Researcher: The target is a DSP-PTPase phosphatase fused to an NAD+ kinase domain-containing protein, from unclassified Gammaproteobacteria.

Target sequence, possibly a single domain: MFEEIKNFYRISDAIATAGQPTPEQFHDIKQEGFDVVINLARHDSPDAIEDEAAIVEGLNLDYVHIPVDFTAPALSDLKRFFATMDRYRFNNIFVHCACNWRVSAFIFLYQTVRCDVPVATSVRDLHAVWQPDETWLAFIDSILKHYNIDA

Starting minibinder: QDFDLSEDIEELKRLKGPQDIYLAYFKISRKWVRLKSELSPDDPDAKRLDRQFAEVSEVFREFQARLARQR

All structures and binding outcomes here are computed predictions, not measurements.

What does F26->E do in the binder's second helix?

Modeller: It is predicted to be harmful. F26 rests against a hydrophobic patch formed by the target's F108, V119, V123, I140, L144 and A151. With glutamate, the complex has no reliable pose, probably because burying a charge among nonpolar side chains is costly. The starting design remains the baseline.

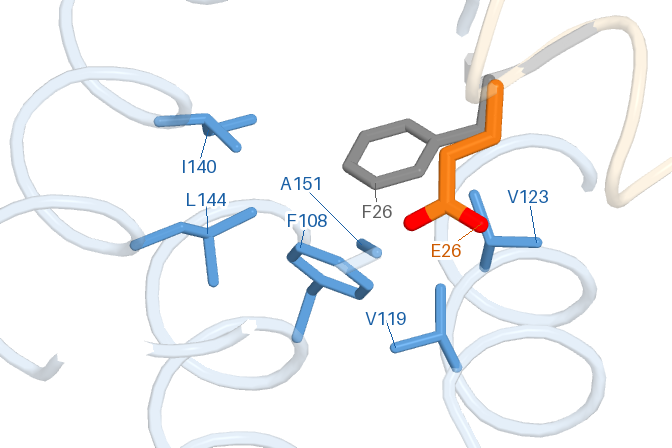
F26->E overlaid on the baseline pose, with the old side chain gray, the new one orange, and target residues F108, V119, V123, I140, L144 and A151 blue. Throughout, dashed lines are the polar contacts of just the one model drawn; the text counts only contacts that most of the models share.

Researcher: What about Y25->F with W32->F, in the same helix?

Modeller: The pair is predicted to be harmless, with no real gain, so the baseline stays. F25 still lies against the target's H127 and Q131, but lacks the hydroxyl that hydrogen-bonded to Q131. The smaller ring at 32 keeps the target's E134 and loses L137, while the binder's D50 comes near the like-charged E134.

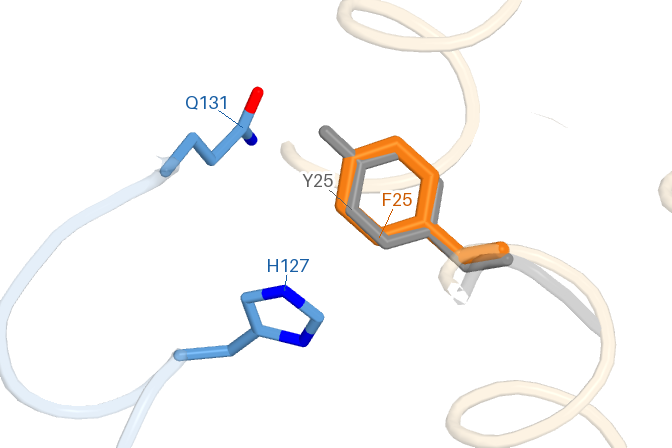
Y25->F beside the target's H127 and Q131.

Researcher: And Q19->F together with R30->H?

Modeller: That variant ranks lower and is dropped. In the second helix, Q19 touches the target's A120, and R30 forms a salt bridge with the target's D141. Histidine is shorter and mostly uncharged, so it would replace that bridge poorly. However, the new pose is uncertain, and either edit could be responsible.

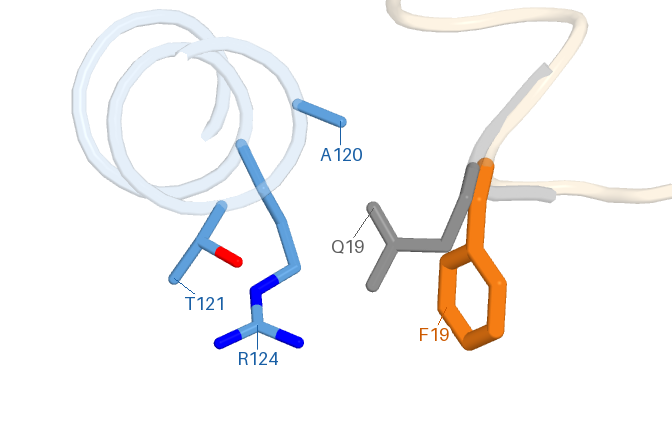
Q19->F superimposed on the baseline pose, near the target's A120, T121 and R124.

Researcher: How does Y22->V fare in that helix?

Modeller: The ranking holds about level. Tyrosine contacts the target's V123 and R124, whereas the shorter valine reaches only R124. The ring's contact with V123 seems dispensable, but the baseline keeps Y22.

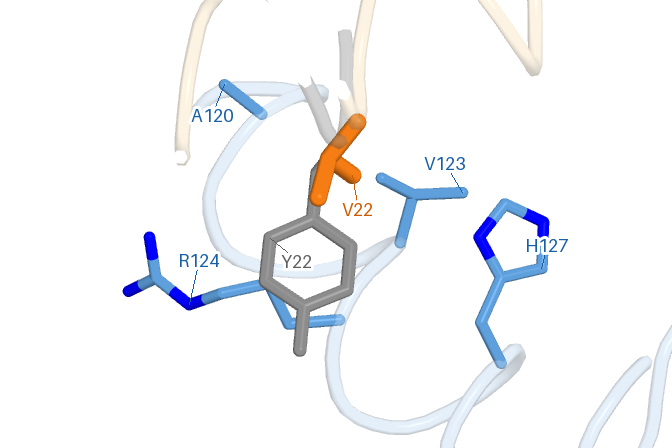
Y22->V with the target's A120, V123, R124 and H127.

Researcher: What happens with F53->Y, in the third helix?

Modeller: This is predicted to be helpful and becomes the baseline. F53 has no consistent target contact, while tyrosine just grazes the target's L137. Elsewhere, the binder's V33 loses contact with the target's A138. The added hydroxyl might suit a partly exposed edge, but these small shifts do not explain the gain.

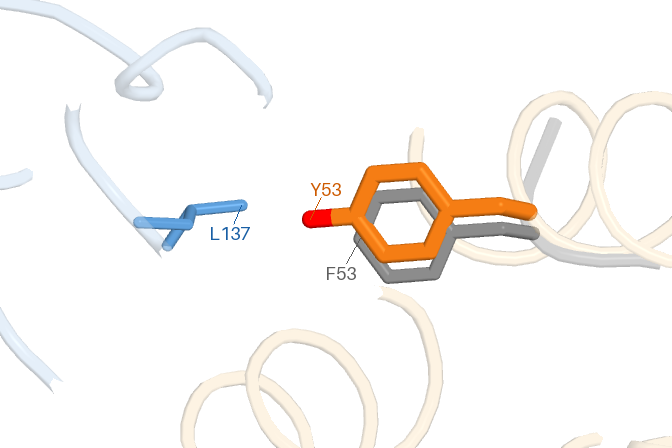
F53->Y near the target's L137.

Researcher: Suppose that baseline takes L23->V and Y25->F.

Modeller: The variant ranks higher, and both edits carry forward. In the second helix, L23 touches the target's V119 and A120, while valine keeps only A120. Either ring at 25 lies against the target's H127 and Q131, and the binder's R61 loses a hydrogen bond to Q131. A smaller residue at 23 may let the helix settle better, though this variant cannot separate the two edits.

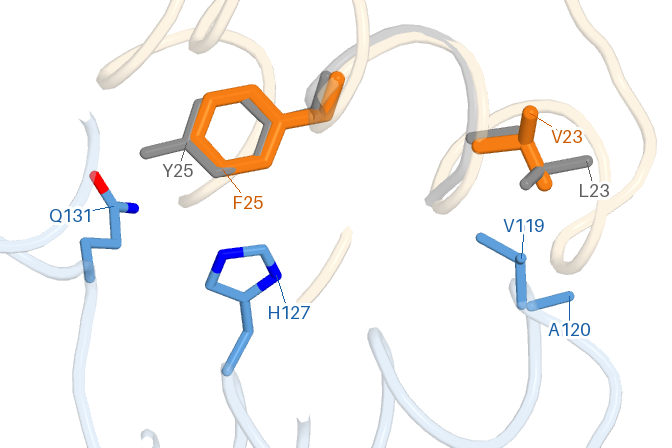
L23->V and Y25->F with the target's V119, A120, H127 and Q131.

Researcher: What about S57->D, in the third helix?

Modeller: It ranks lower, so serine stays. S57 hydrogen-bonds to the target's Q131, which aspartate only brushes. The likely cost is trading a small, well-placed hydroxyl for a charge with no good partner.

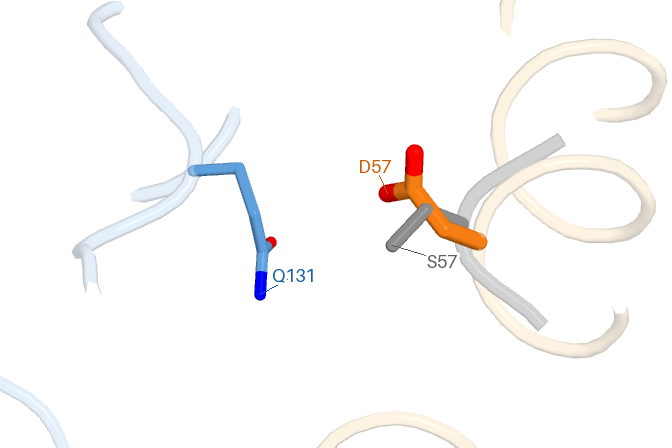
S57->D beside the target's Q131.

Researcher: How do F26->L and K27->I do together?

Modeller: They are predicted to be very harmful, and neither is kept. The baseline's F26 contacts the target's F108, V123, I140 and L144, and K27 lies against the target's A151. Leucine offers less surface than the ring, and isoleucine replaces a flexible, charged side chain with a branched, nonpolar one. With no dependable pose and two edits at once, the cause stays open.

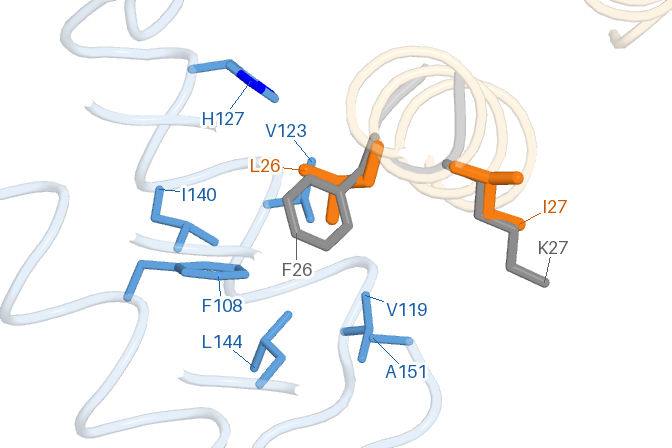
F26->L and K27->I overlaid on the baseline pose, with the target's F108, V119, V123, H127, I140, L144 and A151.

Researcher: And Q19->L alone?

Modeller: That ranks far lower and is set aside. Glutamine sits against the target's A120, but leucine leaves the binder without a convincing placement. Since phenylalanine here was also part of a lower-ranking variant, this position may disfavor bulky hydrophobic residues, despite its nonpolar neighbor.

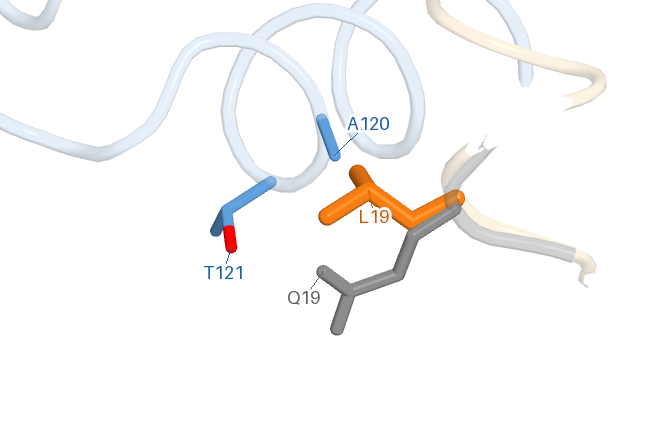
Q19->L superimposed on the baseline pose, near the target's A120 and T121.

Researcher: What does R69->A do, near the end of the third helix?

Modeller: It is predicted to be harmless. Neither arginine nor alanine makes lasting contact with the target, which probably explains why the charge matters little. The baseline is unchanged.

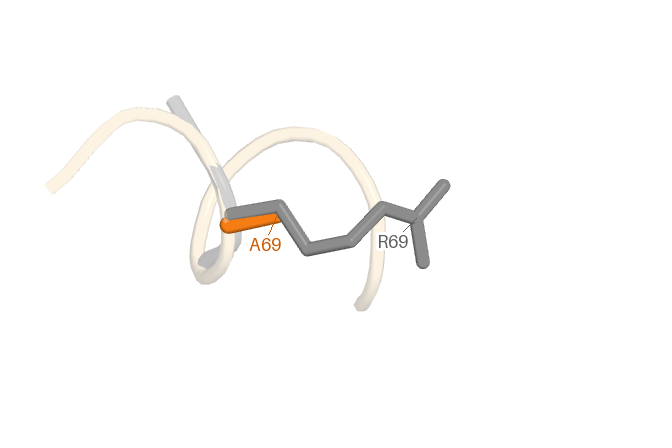
R69->A, with no target residue close enough to show.

Researcher: And E62->D, in the same helix?

Modeller: The variant ranks about the same, and E62 stays. The edit shortens the side chain while preserving its charge, and neither residue steadily engages the target.

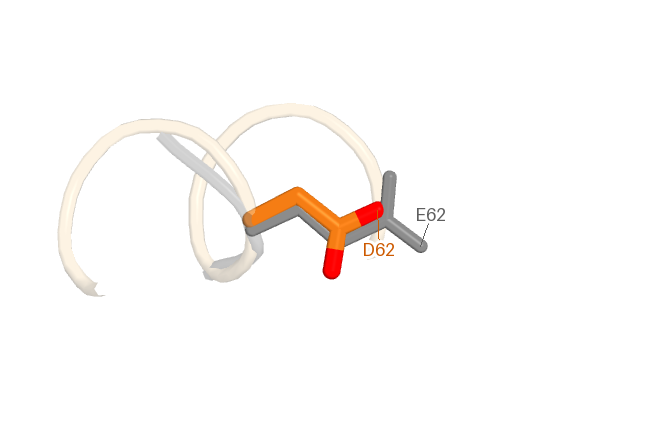
E62->D, with no target residue within drawing range.

Researcher: How about Q19->D?

Modeller: It is predicted to be very helpful, making this the new baseline. Aspartate touches the target's A120, as glutamine does. Along the helix, the binder's Y22, F26 and V33 gain contacts with the target's A120, A151 and A138, respectively. A short polar residue may let the whole helix seat more closely, which fits the results with leucine and phenylalanine. The target's positive R124 could also favor an acid, although this model shows no salt bridge between them.

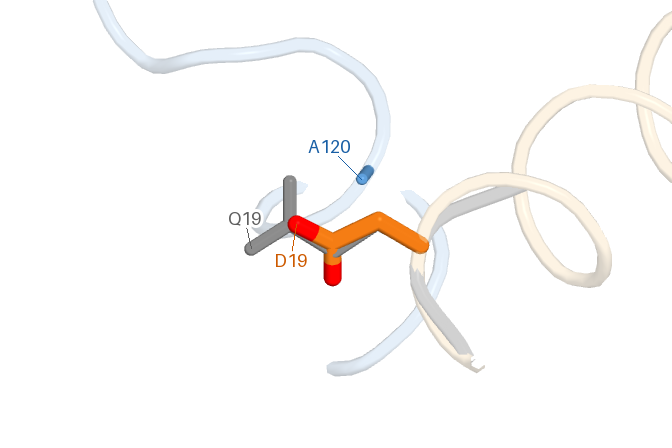
Q19->D against the target's A120.

Researcher: What happens with K36->R, in the second helix?

Modeller: The ranking hardly moves, so lysine remains. K36 forms a salt bridge with the target's E134, whereas arginine makes only glancing contact. The binder's D50 also ceases to sit near E134. Losing an attraction and a repulsion together may balance out, or the bridge may simply contribute little.

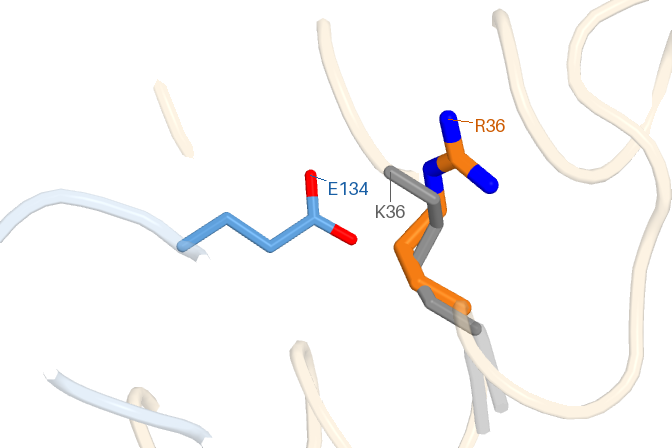
K36->R beside the target's E134.

Researcher: And F25->Q?

Modeller: It is predicted to be harmless, but is not adopted. Phenylalanine lies against the target's H127 and Q131. Glutamine gives up Q131, keeps H127 and adds a hydrogen bond to it, so a polar contact can apparently stand in for the ring.

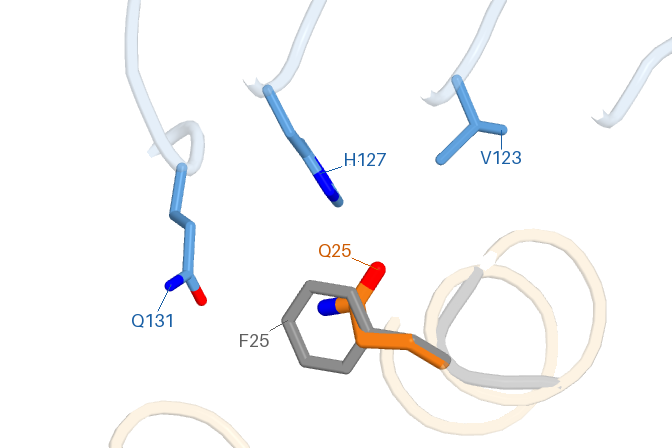
F25->Q with the target's V123, H127 and Q131.

Researcher: What about F26->I?

Modeller: That ranks level with the baseline, which keeps F26. The ring reaches the target's F108, V123, I140, L144 and A151, while isoleucine retains only F108 and V123. In this background, a smaller hydrophobic residue seems sufficient. That raises suspicion of K27->I in the earlier pair, though leucine has a different shape and the baseline has since changed.

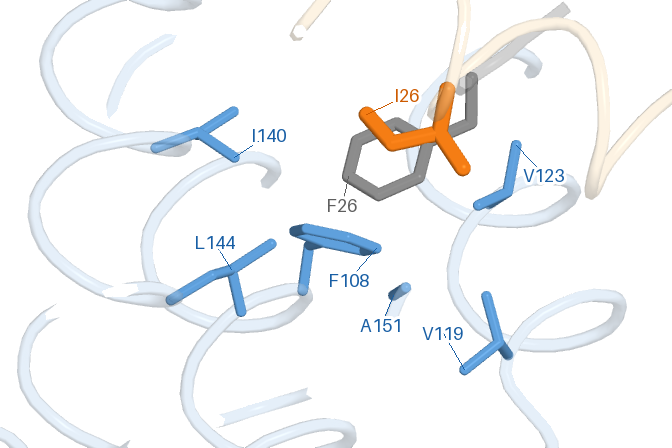
F26->I with the target's F108, V119, V123, I140, L144 and A151.

Researcher: How does F60->P fare in the third helix?

Modeller: The edit is predicted to be harmful and is discarded. F60 rests on the target's H127, whereas proline only skims the target's Q131. The binder's R61 gains packing and a hydrogen bond with Q131, and D50 moves clear of the target's E134, but the binder's Y22 and V33 lose the target's A120 and A138. Proline both removes the ring and lacks the backbone hydrogen a helix needs, so lost packing and distortion are each plausible causes.

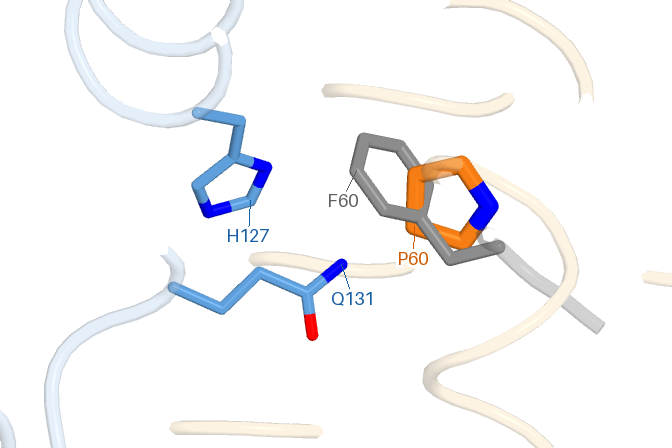
F60->P near the target's H127 and Q131.

Researcher: What if position 25 reverts, with F25->Y?

Modeller: There is little change in rank, and F25 stays. Tyrosine keeps the ring against the target's H127 and hydrogen-bonds to the target's Q131 instead of packing against it, while the binder's S57 loses its own bond to Q131. One partner seems to replace another. This suggests that L23->V drove the earlier paired gain, although it is never tested alone.

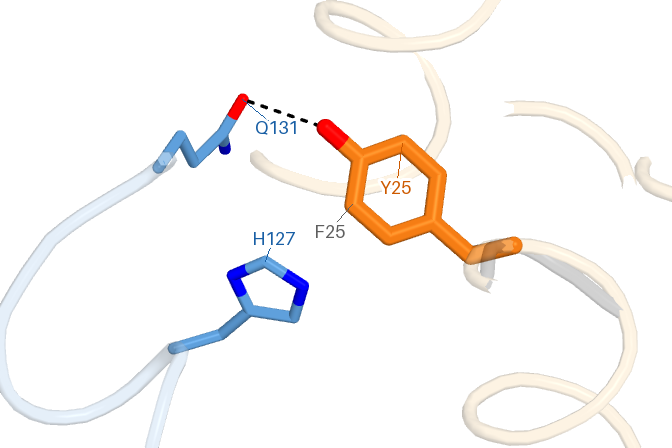
F25->Y beside the target's H127 and Q131.

Researcher: And R30->F?

Modeller: It ranks lower, so arginine is retained. R30 forms a salt bridge with the target's D141, lies against L144 and hydrogen-bonds to the backbone of A151. Phenylalanine spreads over the target's L137, I140, D141, L144 and A151, but can make neither polar interaction. The binder's F26 shifts from the target's I140 and L144 toward V119, and the binder's Y22 loses the target's A120. A new salt bridge between the binder's D19 and the target's R124 does not make up the difference. The ring probably leaves polar groups unsatisfied while displacing its neighbor.

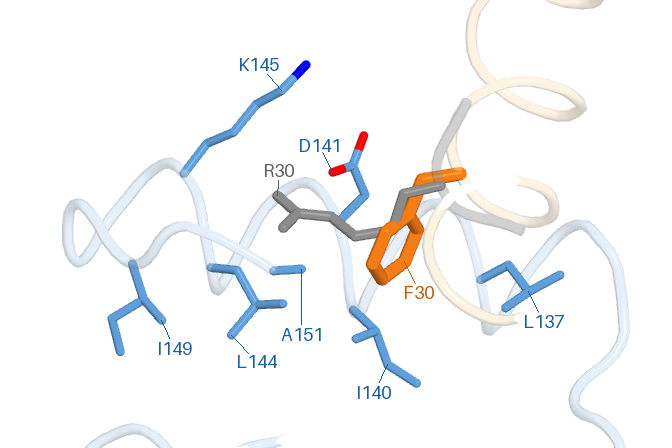
R30->F with the target's L137, I140, D141, L144, K145, I149 and A151.

Researcher: Which design comes out best overall?

Modeller: The one carrying Q19->D, L23->V, Y25->F and F53->Y. It ranks far higher than the start, with a confidently predicted interface.

Its sequence: QDFDLSEDIEELKRLKGPDDIYVAFFKISRKWVRLKSELSPDDPDAKRLDRQYAEVSEVFREFQARLARQR

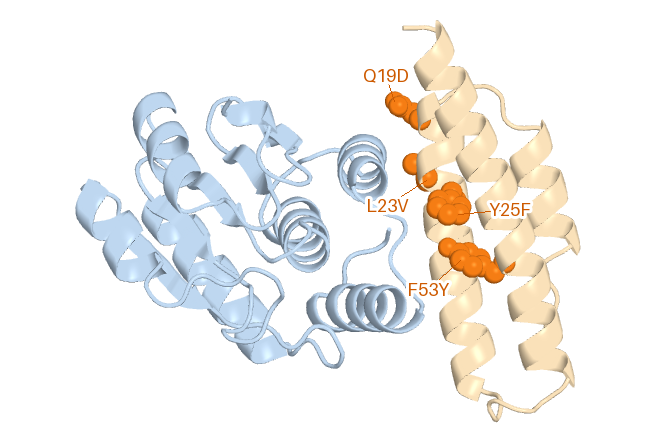
The final complex, with the target pale blue, the binder pale orange, and side chains that differ from the start as orange spheres.

Researcher: What does this target want from a binder?

Modeller: The predictions favor a helix that places a hydrophobic residue at 26, phenylalanine or isoleucine, against the target's F108 and V123. They favor arginine at 30, pairing with the target's D141 and the backbone of A151. Beside the target's A120, they prefer aspartate at 19 and probably a compact valine at 23. The binder's S29, W32, V33 and R34 extend the interface over the target's L137, A138 and D141, though none is tested alone.

On the third helix, the predictions favor tyrosine at 53 near the target's L137, serine at 57 bonding to the target's Q131, and phenylalanine at 60 against the target's H127. Binder positions 22, 25, 36, 62 and 69 tolerate the edits tried.

They argue against an acid at 26 or 57, a bulky hydrophobic residue at 19, phenylalanine at 30, proline at 60, and leucine at 26 combined with isoleucine at 27. Extra nonpolar contact is not expected to strengthen binding when it costs well-matched polar interactions.